Side-chain swaps in a minibinder against a bacterial Bro-N domain-containing protein

The target was a bacterial Bro-N domain-containing protein, with the sequence MERGKFEIEVNDAGNISVDIELIDGTVWLTKHEIASQFRVFVPAVTANLRTIFKSRELLEADVVKLHRFTRRKGENASIDLYNLDVIIALSFRMNGAICKEFRIWVKEKIKQPIVRHHKMHVIIQLGNTFLPC

The starting minibinder was SEEEKYEKRIKRIRELTERVNKKRKKEGKKPIKPEDFSAREILDYKESGLIDKDYLKRVEEMLKELL

Predicted structure:
């Protein structure tokens, strides 16, 4: 299954580097992977997921899918995968240092003007807020 | 065995968590409860192919940073 790539590296000075590779306009991560990338513990992710879906900020049917698999004993099982919309929403709800740096990074990407100095290809990938919706 | 490695790592994470929580109590903070350290959940992530084996290592490193 192709899930894309969402990775945050932290340098010795505490600055971040964000490496995003989209598949069909998104990525798909487990809650453990999200917690790992933002350097938070999973219970913080779980609590904020509950809040996001209870408040209907995002609808589960739109942003969650099940990764189905068979356990070694033959039982059917599944793990939830969360898309990029959830990852961004979580980053704005959690108070960790990496979440704070990620929010700054997002704001800076959004503030960059859309300018045609070359023919292109400076694409702002975060949420597609500059495209016709 | 691979299961013994996971169990040993979980035991160490539990021990680190207790030390961190003593410090957090002195600071007036809620304890940390890693709800996803059950053996079944770890096995499900391993058997699904979705979580690489270094996830628990990062959790341990994060706990050490809180000490």
């Amino acid at each position: 299954m192709e899930r894309g790539k969402f990775e945050i590296e932290v340098n010795d000075a505490g600055n971040i580097s964000v490496d995003i590779e989209l598949i069909d306009g998104t990525v798909w991560l487990t809650k453990h992977e999200i917690a790992s990338q933002f350097r938070v513990f999973v219970p913080a992710v779980t609590a904020n997921l509950r809040t996001i879906f209870k408040s209907r900020e995002l609808l589960e049917a739109d942003v969650v899918k099940l990764h189905r698999f068979t356990r070694r004993k033959g039982e059917n099982a599944s793990i939830d995968l969360y898309n990029l919309d959830v990852i961004i929403a979580l980053s704005f709800r959690m108070n960790g240092a990496i979440c704070k740096e990620f929010r700054i990074w997002v704001k800076e990407k959004i503030k960059q003007p859309i300018v045609r100095h070359h023919k292109m290809h400076v694409i702002i990938q975060l949420g597609n807020t500059f495209l016709p919706c | 065995s691979e299961e013994e490695k996971y169990e040993k790592r979980i035991k160490r994470i539990r021990e680190l968590t207790e030390r961190v929580n003593k410090k957090r109590k002195k600071e007036g903070k809620k304890p940390i409860k890693p709800e996803d350290f059950s053996a079944r959940e770890i096995l499900d992530y391993k058997e699904s192919g979705l979580i690489d084996k270094d996830y628990l290592k990062r959790v341990e490193e994060m706990l050490k940073e809180l000490l």

All structures and outcomes described here were computed, so every statement about binding is a prediction and not a measurement.

The first trial combined D44N and Y55V. In the binder's second helix, D44 formed a salt bridge with target R71 and lay against F69, while Y55, in the third helix, rested on target H32 and S36. The variant was predicted to bind far worse than the starting design, and no reliable complex emerged. Losing the charge, the aromatic ring or both could have been responsible.

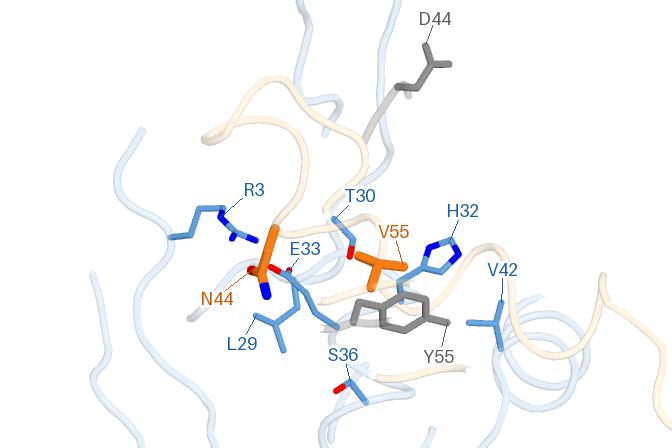
D44N and Y55V near target H32, S36 and V42, with old side chains gray, new ones orange and target residues blue. Each close-up shows one of several predicted models, with close polar atoms joined by dashes; the discussion ignores those that don't recur across predictions.

The second trial made G49N in the loop between those helices, where glycine had no lasting contact with the target. Predicted binding was far worse. The backbone of N49 hydrogen-bonded to target R3, but the binder shifted, and its I32 and Y45 lost contact with target F41 and T30, respectively. The rearrangement may have cost more than its new contacts supplied.

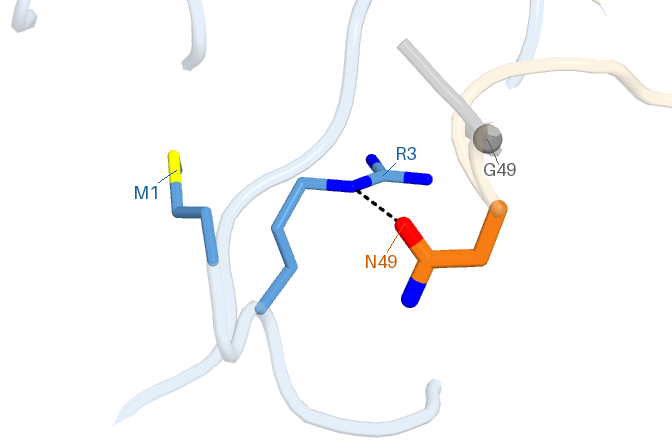
G49N beside target M1 and R3.

Next came E47Y, replacing a second-helix glutamate that touched target F69 and R72 and hydrogen-bonded to the R72 backbone. This design, too, was predicted to bind far worse. Tyrosine kept only the packing on R72, suggesting that a flexible acid suited this arginine-rich stretch better than a bulky ring.

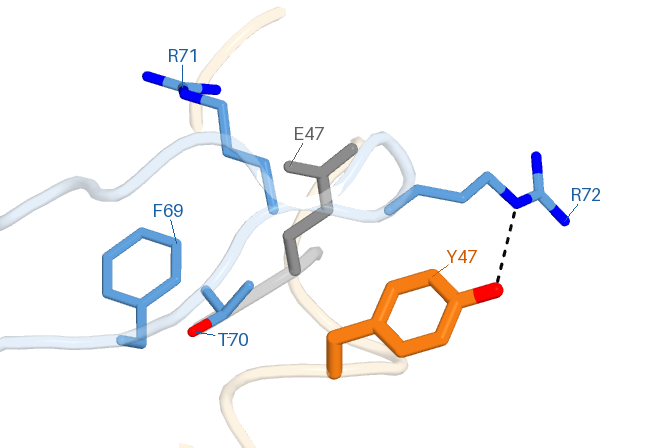
E47Y with target F69, R71 and R72.

The fourth trial paired D44E, at the salt bridge to target R71, with I51T, at a loop residue lying against target H32. The pair was predicted to bind far worse and could not be placed with confidence. Glutamate kept the charge but lengthened the side chain, and threonine reduced the hydrophobic surface; either might have disturbed the fit.

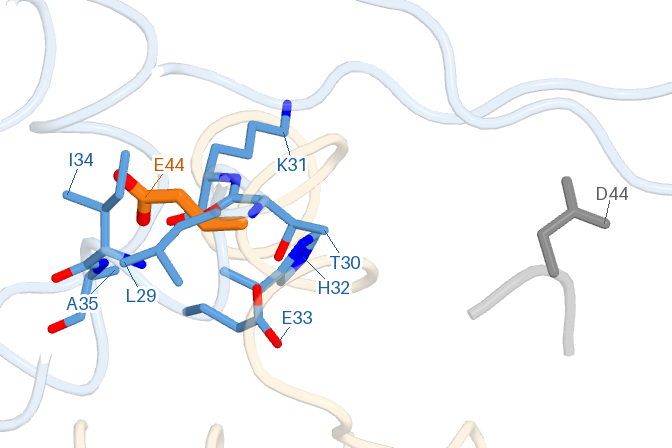
D44E, with target residues including T30, H32 and E33.

In the fifth trial, D44N alone altered the aspartate that met target F69 and R71. The prediction was for worse binding. Asparagine still touched and hydrogen-bonded to R71, but the salt bridge and the F69 contact were gone. Because the two side chains are nearly the same size, the missing charge was the likeliest cause.

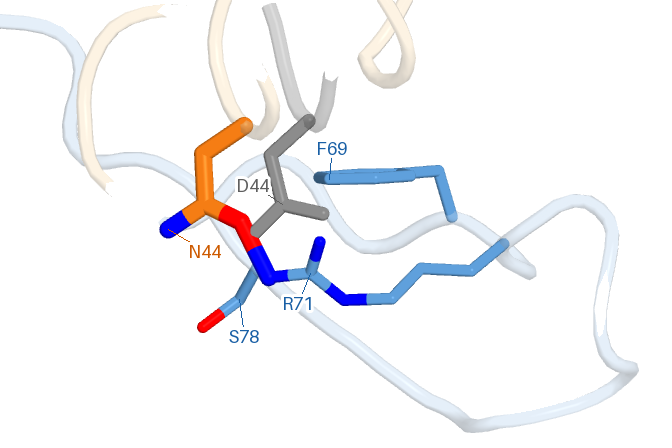
D44N near target F69 and R71.

The sixth trial, R40V, changed a second-helix arginine that lay against target R71, positive charge beside positive charge. The variant was predicted to bind worse. Valine made no persistent contact, and new packing by binder F37 and E47 did not compensate. Arginine's reach may have outweighed the repulsion, or the branched valine may have suited the helix poorly.

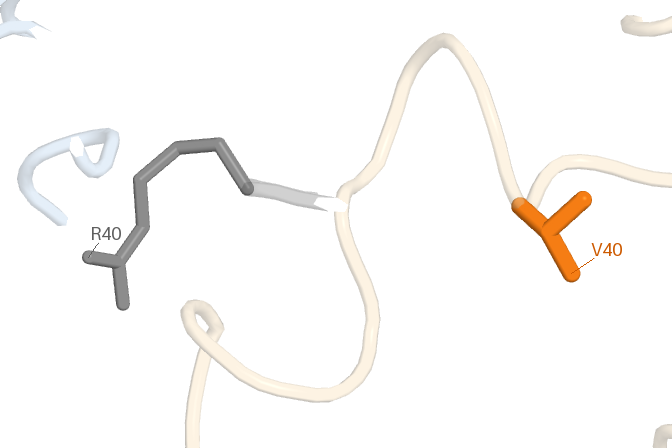
R40V, with no target residue close enough to be drawn.

S48Q and V59I entered together in the seventh trial. S48, ending the second helix, touched target F69 and made a backbone hydrogen bond to H67; V59, in the third helix, sat against target F41. This design was predicted to bind better and became the current lead. Q48 kept the F69 contact without the hydrogen bond, and I59 stayed on F41. The binder shifted, bringing its Y45 onto target F69 and its D44 against R71. Larger side chains may have filled the interface more fully, though neither swap could be credited individually.

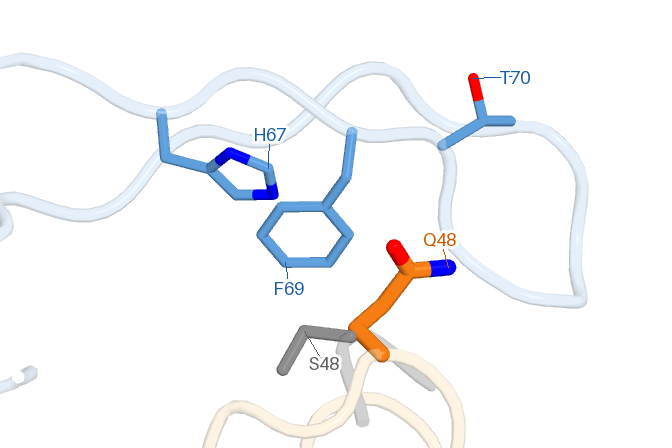
S48Q beside target H67, F69 and T70.

The eighth trial applied D44N and D52L to this lead, in which D44 bridged to target R71 and hydrogen-bonded to the R72 backbone, and the loop residue D52 hydrogen-bonded to target S36. Binding was predicted to be far worse, with no dependable pose. D44N had already been unfavorable alone, and leucine's inability to form a side-chain hydrogen bond may have added to the loss.

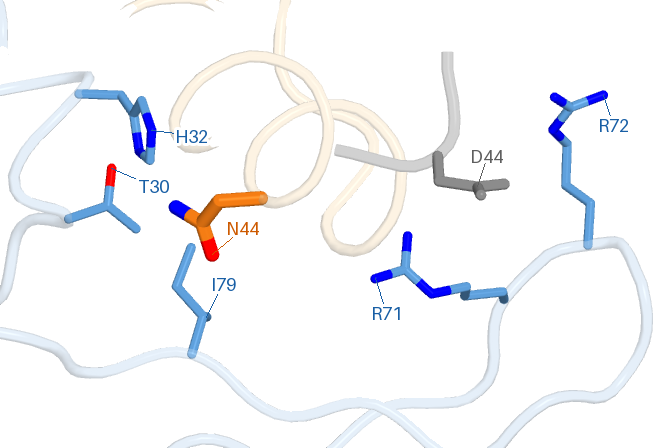
D44N with target R71 and R72.

The ninth trial was R58M. From the third helix, R58 hydrogen-bonded to both the side chain and backbone of target S36, and lay against the similarly charged R39. Methionine was predicted to bind far worse, leaving the binder's placement uncertain. It offered length but no hydrogen-bond donor, so the bonds to S36 probably mattered more than the repulsion from R39.

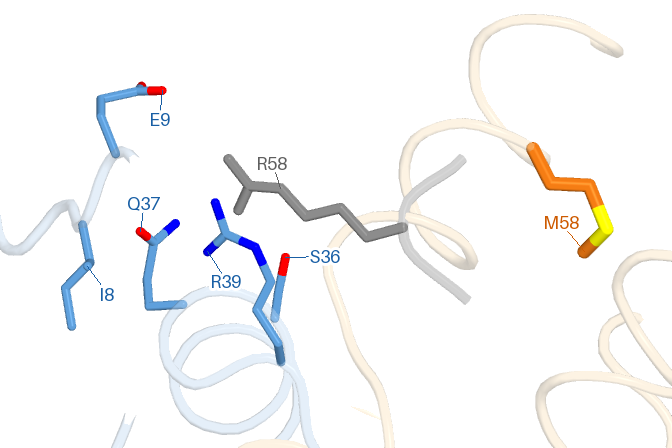
R58M near target S36, Q37 and R39.

In the tenth trial, R58W replaced the same partner of target S36, while L43D changed a second-helix leucine that only grazed target R72. Far worse binding was predicted. The modelled binder took a different pose, with D43 forming a salt bridge to target R103 and W58 brushing I110. This was consistent with R58 anchoring the original pose, although L43D may have contributed.

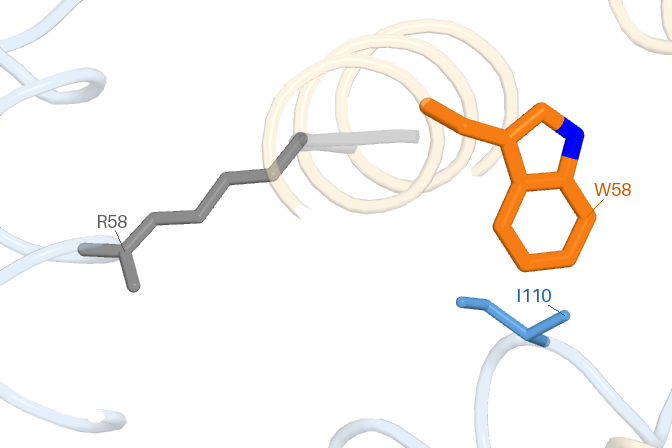
R58W beside target I110.

The eleventh trial combined L50E with D52K. The loop residue L50 nestled among target R3, T30, H67 and F69, its backbone hydrogen-bonded to T30, and D52 bonded to target S36. The variant was predicted to bind far worse, and its pose was unresolved. Burying a charge at position 50 and reversing one at position 52 were both plausible penalties.

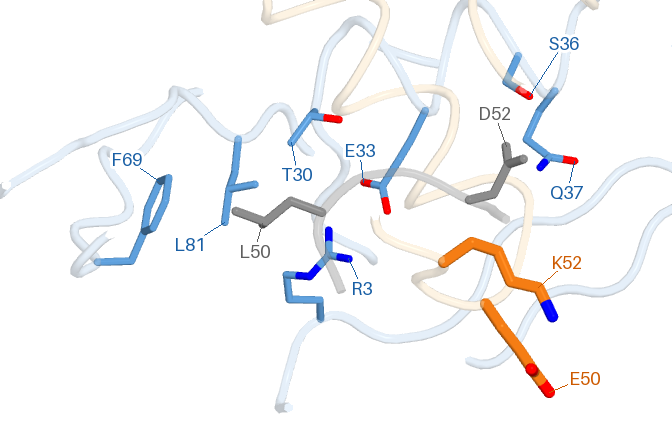
L50E and D52K among target R3, T30, S36 and F69.

L50Y, the twelfth trial, changed only the leucine held by target R3, T30, H67 and F69. It was predicted to bind worse than the current lead. Tyrosine preserved the backbone bond to T30 and added a hydrogen bond to H67, but exchanged the F69 contact for one with I79. The site appeared to accommodate the ring while fitting leucine better.

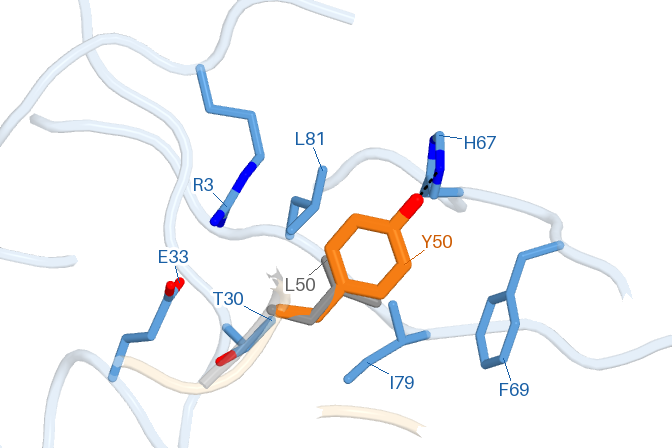
L50Y with target T30, H67, F69 and I79.

The thirteenth trial made two loop swaps, G49A and I51H. In the current lead, the G49 backbone hydrogen-bonded to target R3 and I51 touched target H32. Predicted binding was far worse, and no convincing complex formed. Alanine may have restricted the turn, or the more polar histidine may have packed poorly.

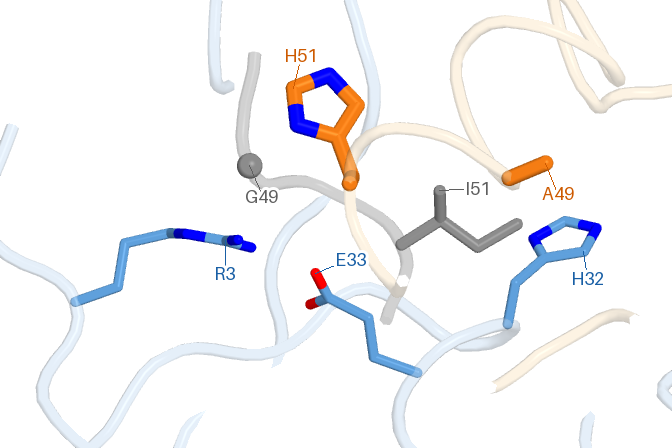
G49A and I51H near target R3, H32 and E33.

The fourteenth trial coupled G49A, again at the contact with target R3, to L63E, at a third-helix leucine resting on target F41. This combination was also predicted to bind far worse and had no trustworthy pose. A carboxylate would be a poor neighbor for the F41 ring, but G49A, never tested alone, remained a possible cause.

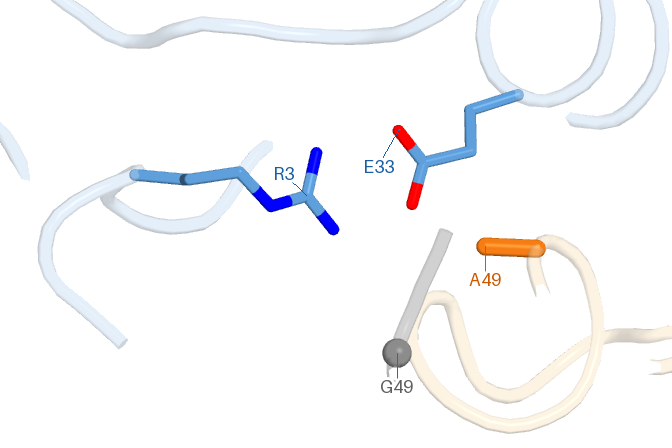
G49A beside target R3 and E33.

The fifteenth trial returned to G49N, now in a design carrying Q48 and I59, where glycine already made the backbone bond to target R3. The variant was predicted to bind better and became the current lead. N49 retained that bond, while binder Y55 lost a contact with target V42, so the contacts did not explain the gain. The contrast with the second trial suggested that the two intervening swaps had positioned the loop to accept asparagine.

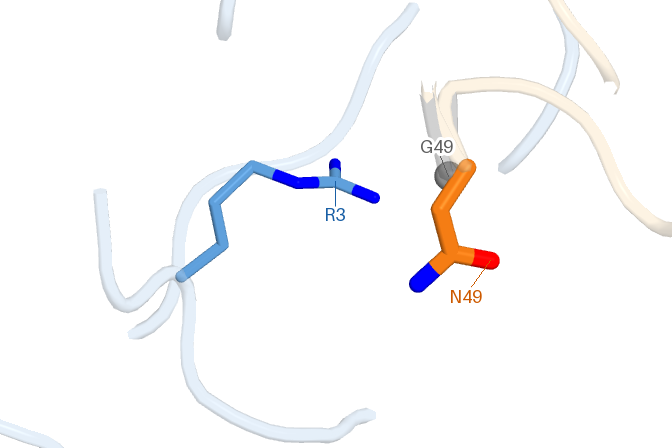
G49N next to target R3.

In the sixteenth trial, Y55F removed the hydroxyl from the ring lying on target H32 and S36, and I59V restored the smaller residue against target F41. The result was far worse predicted binding, without a credible pose. Thinner packing on F41 was one possible reason, but the two effects could not be separated.

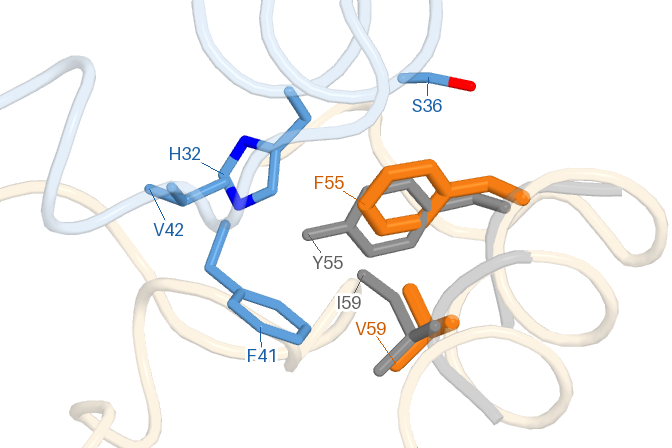
Y55F and I59V with target H32, S36, F41 and V42.

The seventeenth trial introduced R40Y and N49F. R40 now lay against the positively charged target K73, and the N49 backbone bonded to target R3. The design was predicted to bind far worse, and its position on the target was indeterminate. Phenylalanine may have strained the turn, and tyrosine may have been a poor substitute for the flexible arginine.

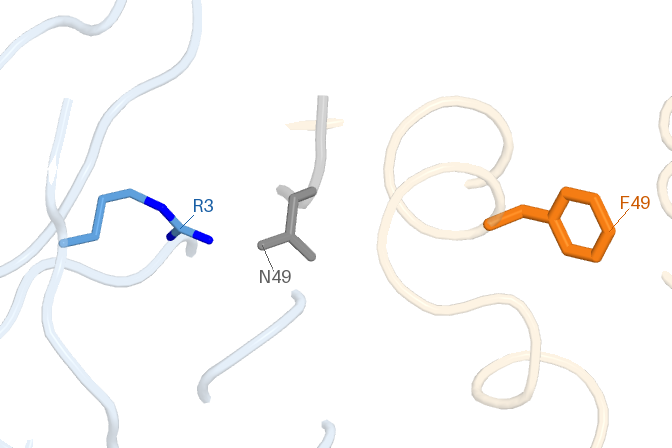
N49F beside target R3.

The eighteenth trial joined D36G, at a loop position that by then had no stable target contact, with Y55F, at the ring on target H32 and S36. Better binding was predicted, and this design became the current lead. G36 made no lasting contact either, while F55 touched target H32 and V42. Binder K33 reached target P43, and binder E35 met F41 and hydrogen-bonded to the V42 backbone, although two contacts elsewhere were lost. Glycine may have let the loop resettle, but neither swap was isolated. The tyrosine hydroxyl was evidently dispensable in this setting.

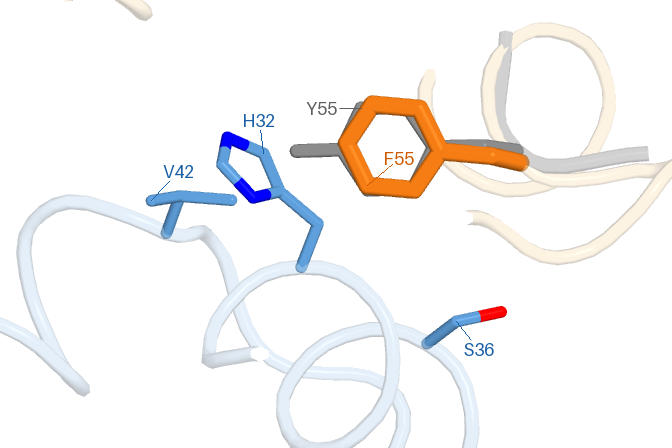
Y55F among target H32, S36 and V42.

That design was the best overall. It carried D36G, S48Q, G49N, Y55F and V59I, had a confidently modelled interface, and was predicted to bind far better than the starting design. Its sequence was SEEEKYEKRIKRIRELTERVNKKRKKEGKKPIKPEGFSAREILDYKEQNLIDKDFLKRIEEMLKELL

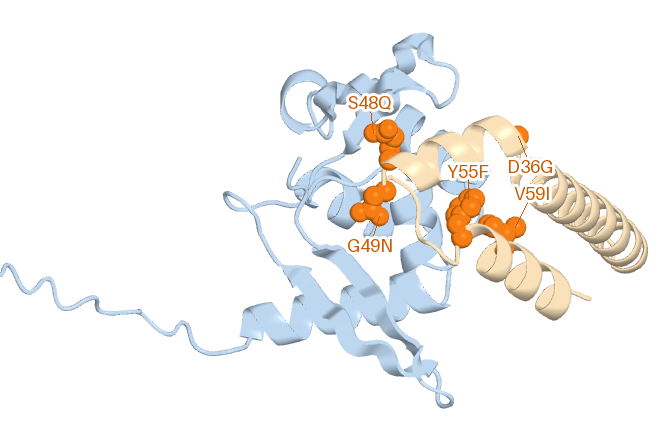
The final complex, with the target pale blue, the binder pale orange and the side chains differing from the start as orange spheres.

Taken together, the predictions favored a binder that combined hydrophobic packing with a few specific polar contacts. Target F41 was surrounded by nonpolar side chains at binder positions 32, 59, 62, 63 and 66, and target H32 was met by Y45, I51 and an aromatic ring at position 55. Leucine at binder position 50 suited the site formed by target R3, T30, H67 and F69. Facing target R71 and R72, acids were preferred, aspartate at 44 and glutamate at 47, while binder R58 and D52 supplied hydrogen bonds to target S36. Asparagine at 49 was favored only once Q48 and I59 were present.

The predictions argued against neutralizing D44, placing tyrosine at 47 or 50, and removing R40 or R58 merely because they faced positive charges. Designs that put charged or more polar residues at hydrophobic positions 50, 51 or 63 also fared poorly, although each of those swaps was accompanied by another.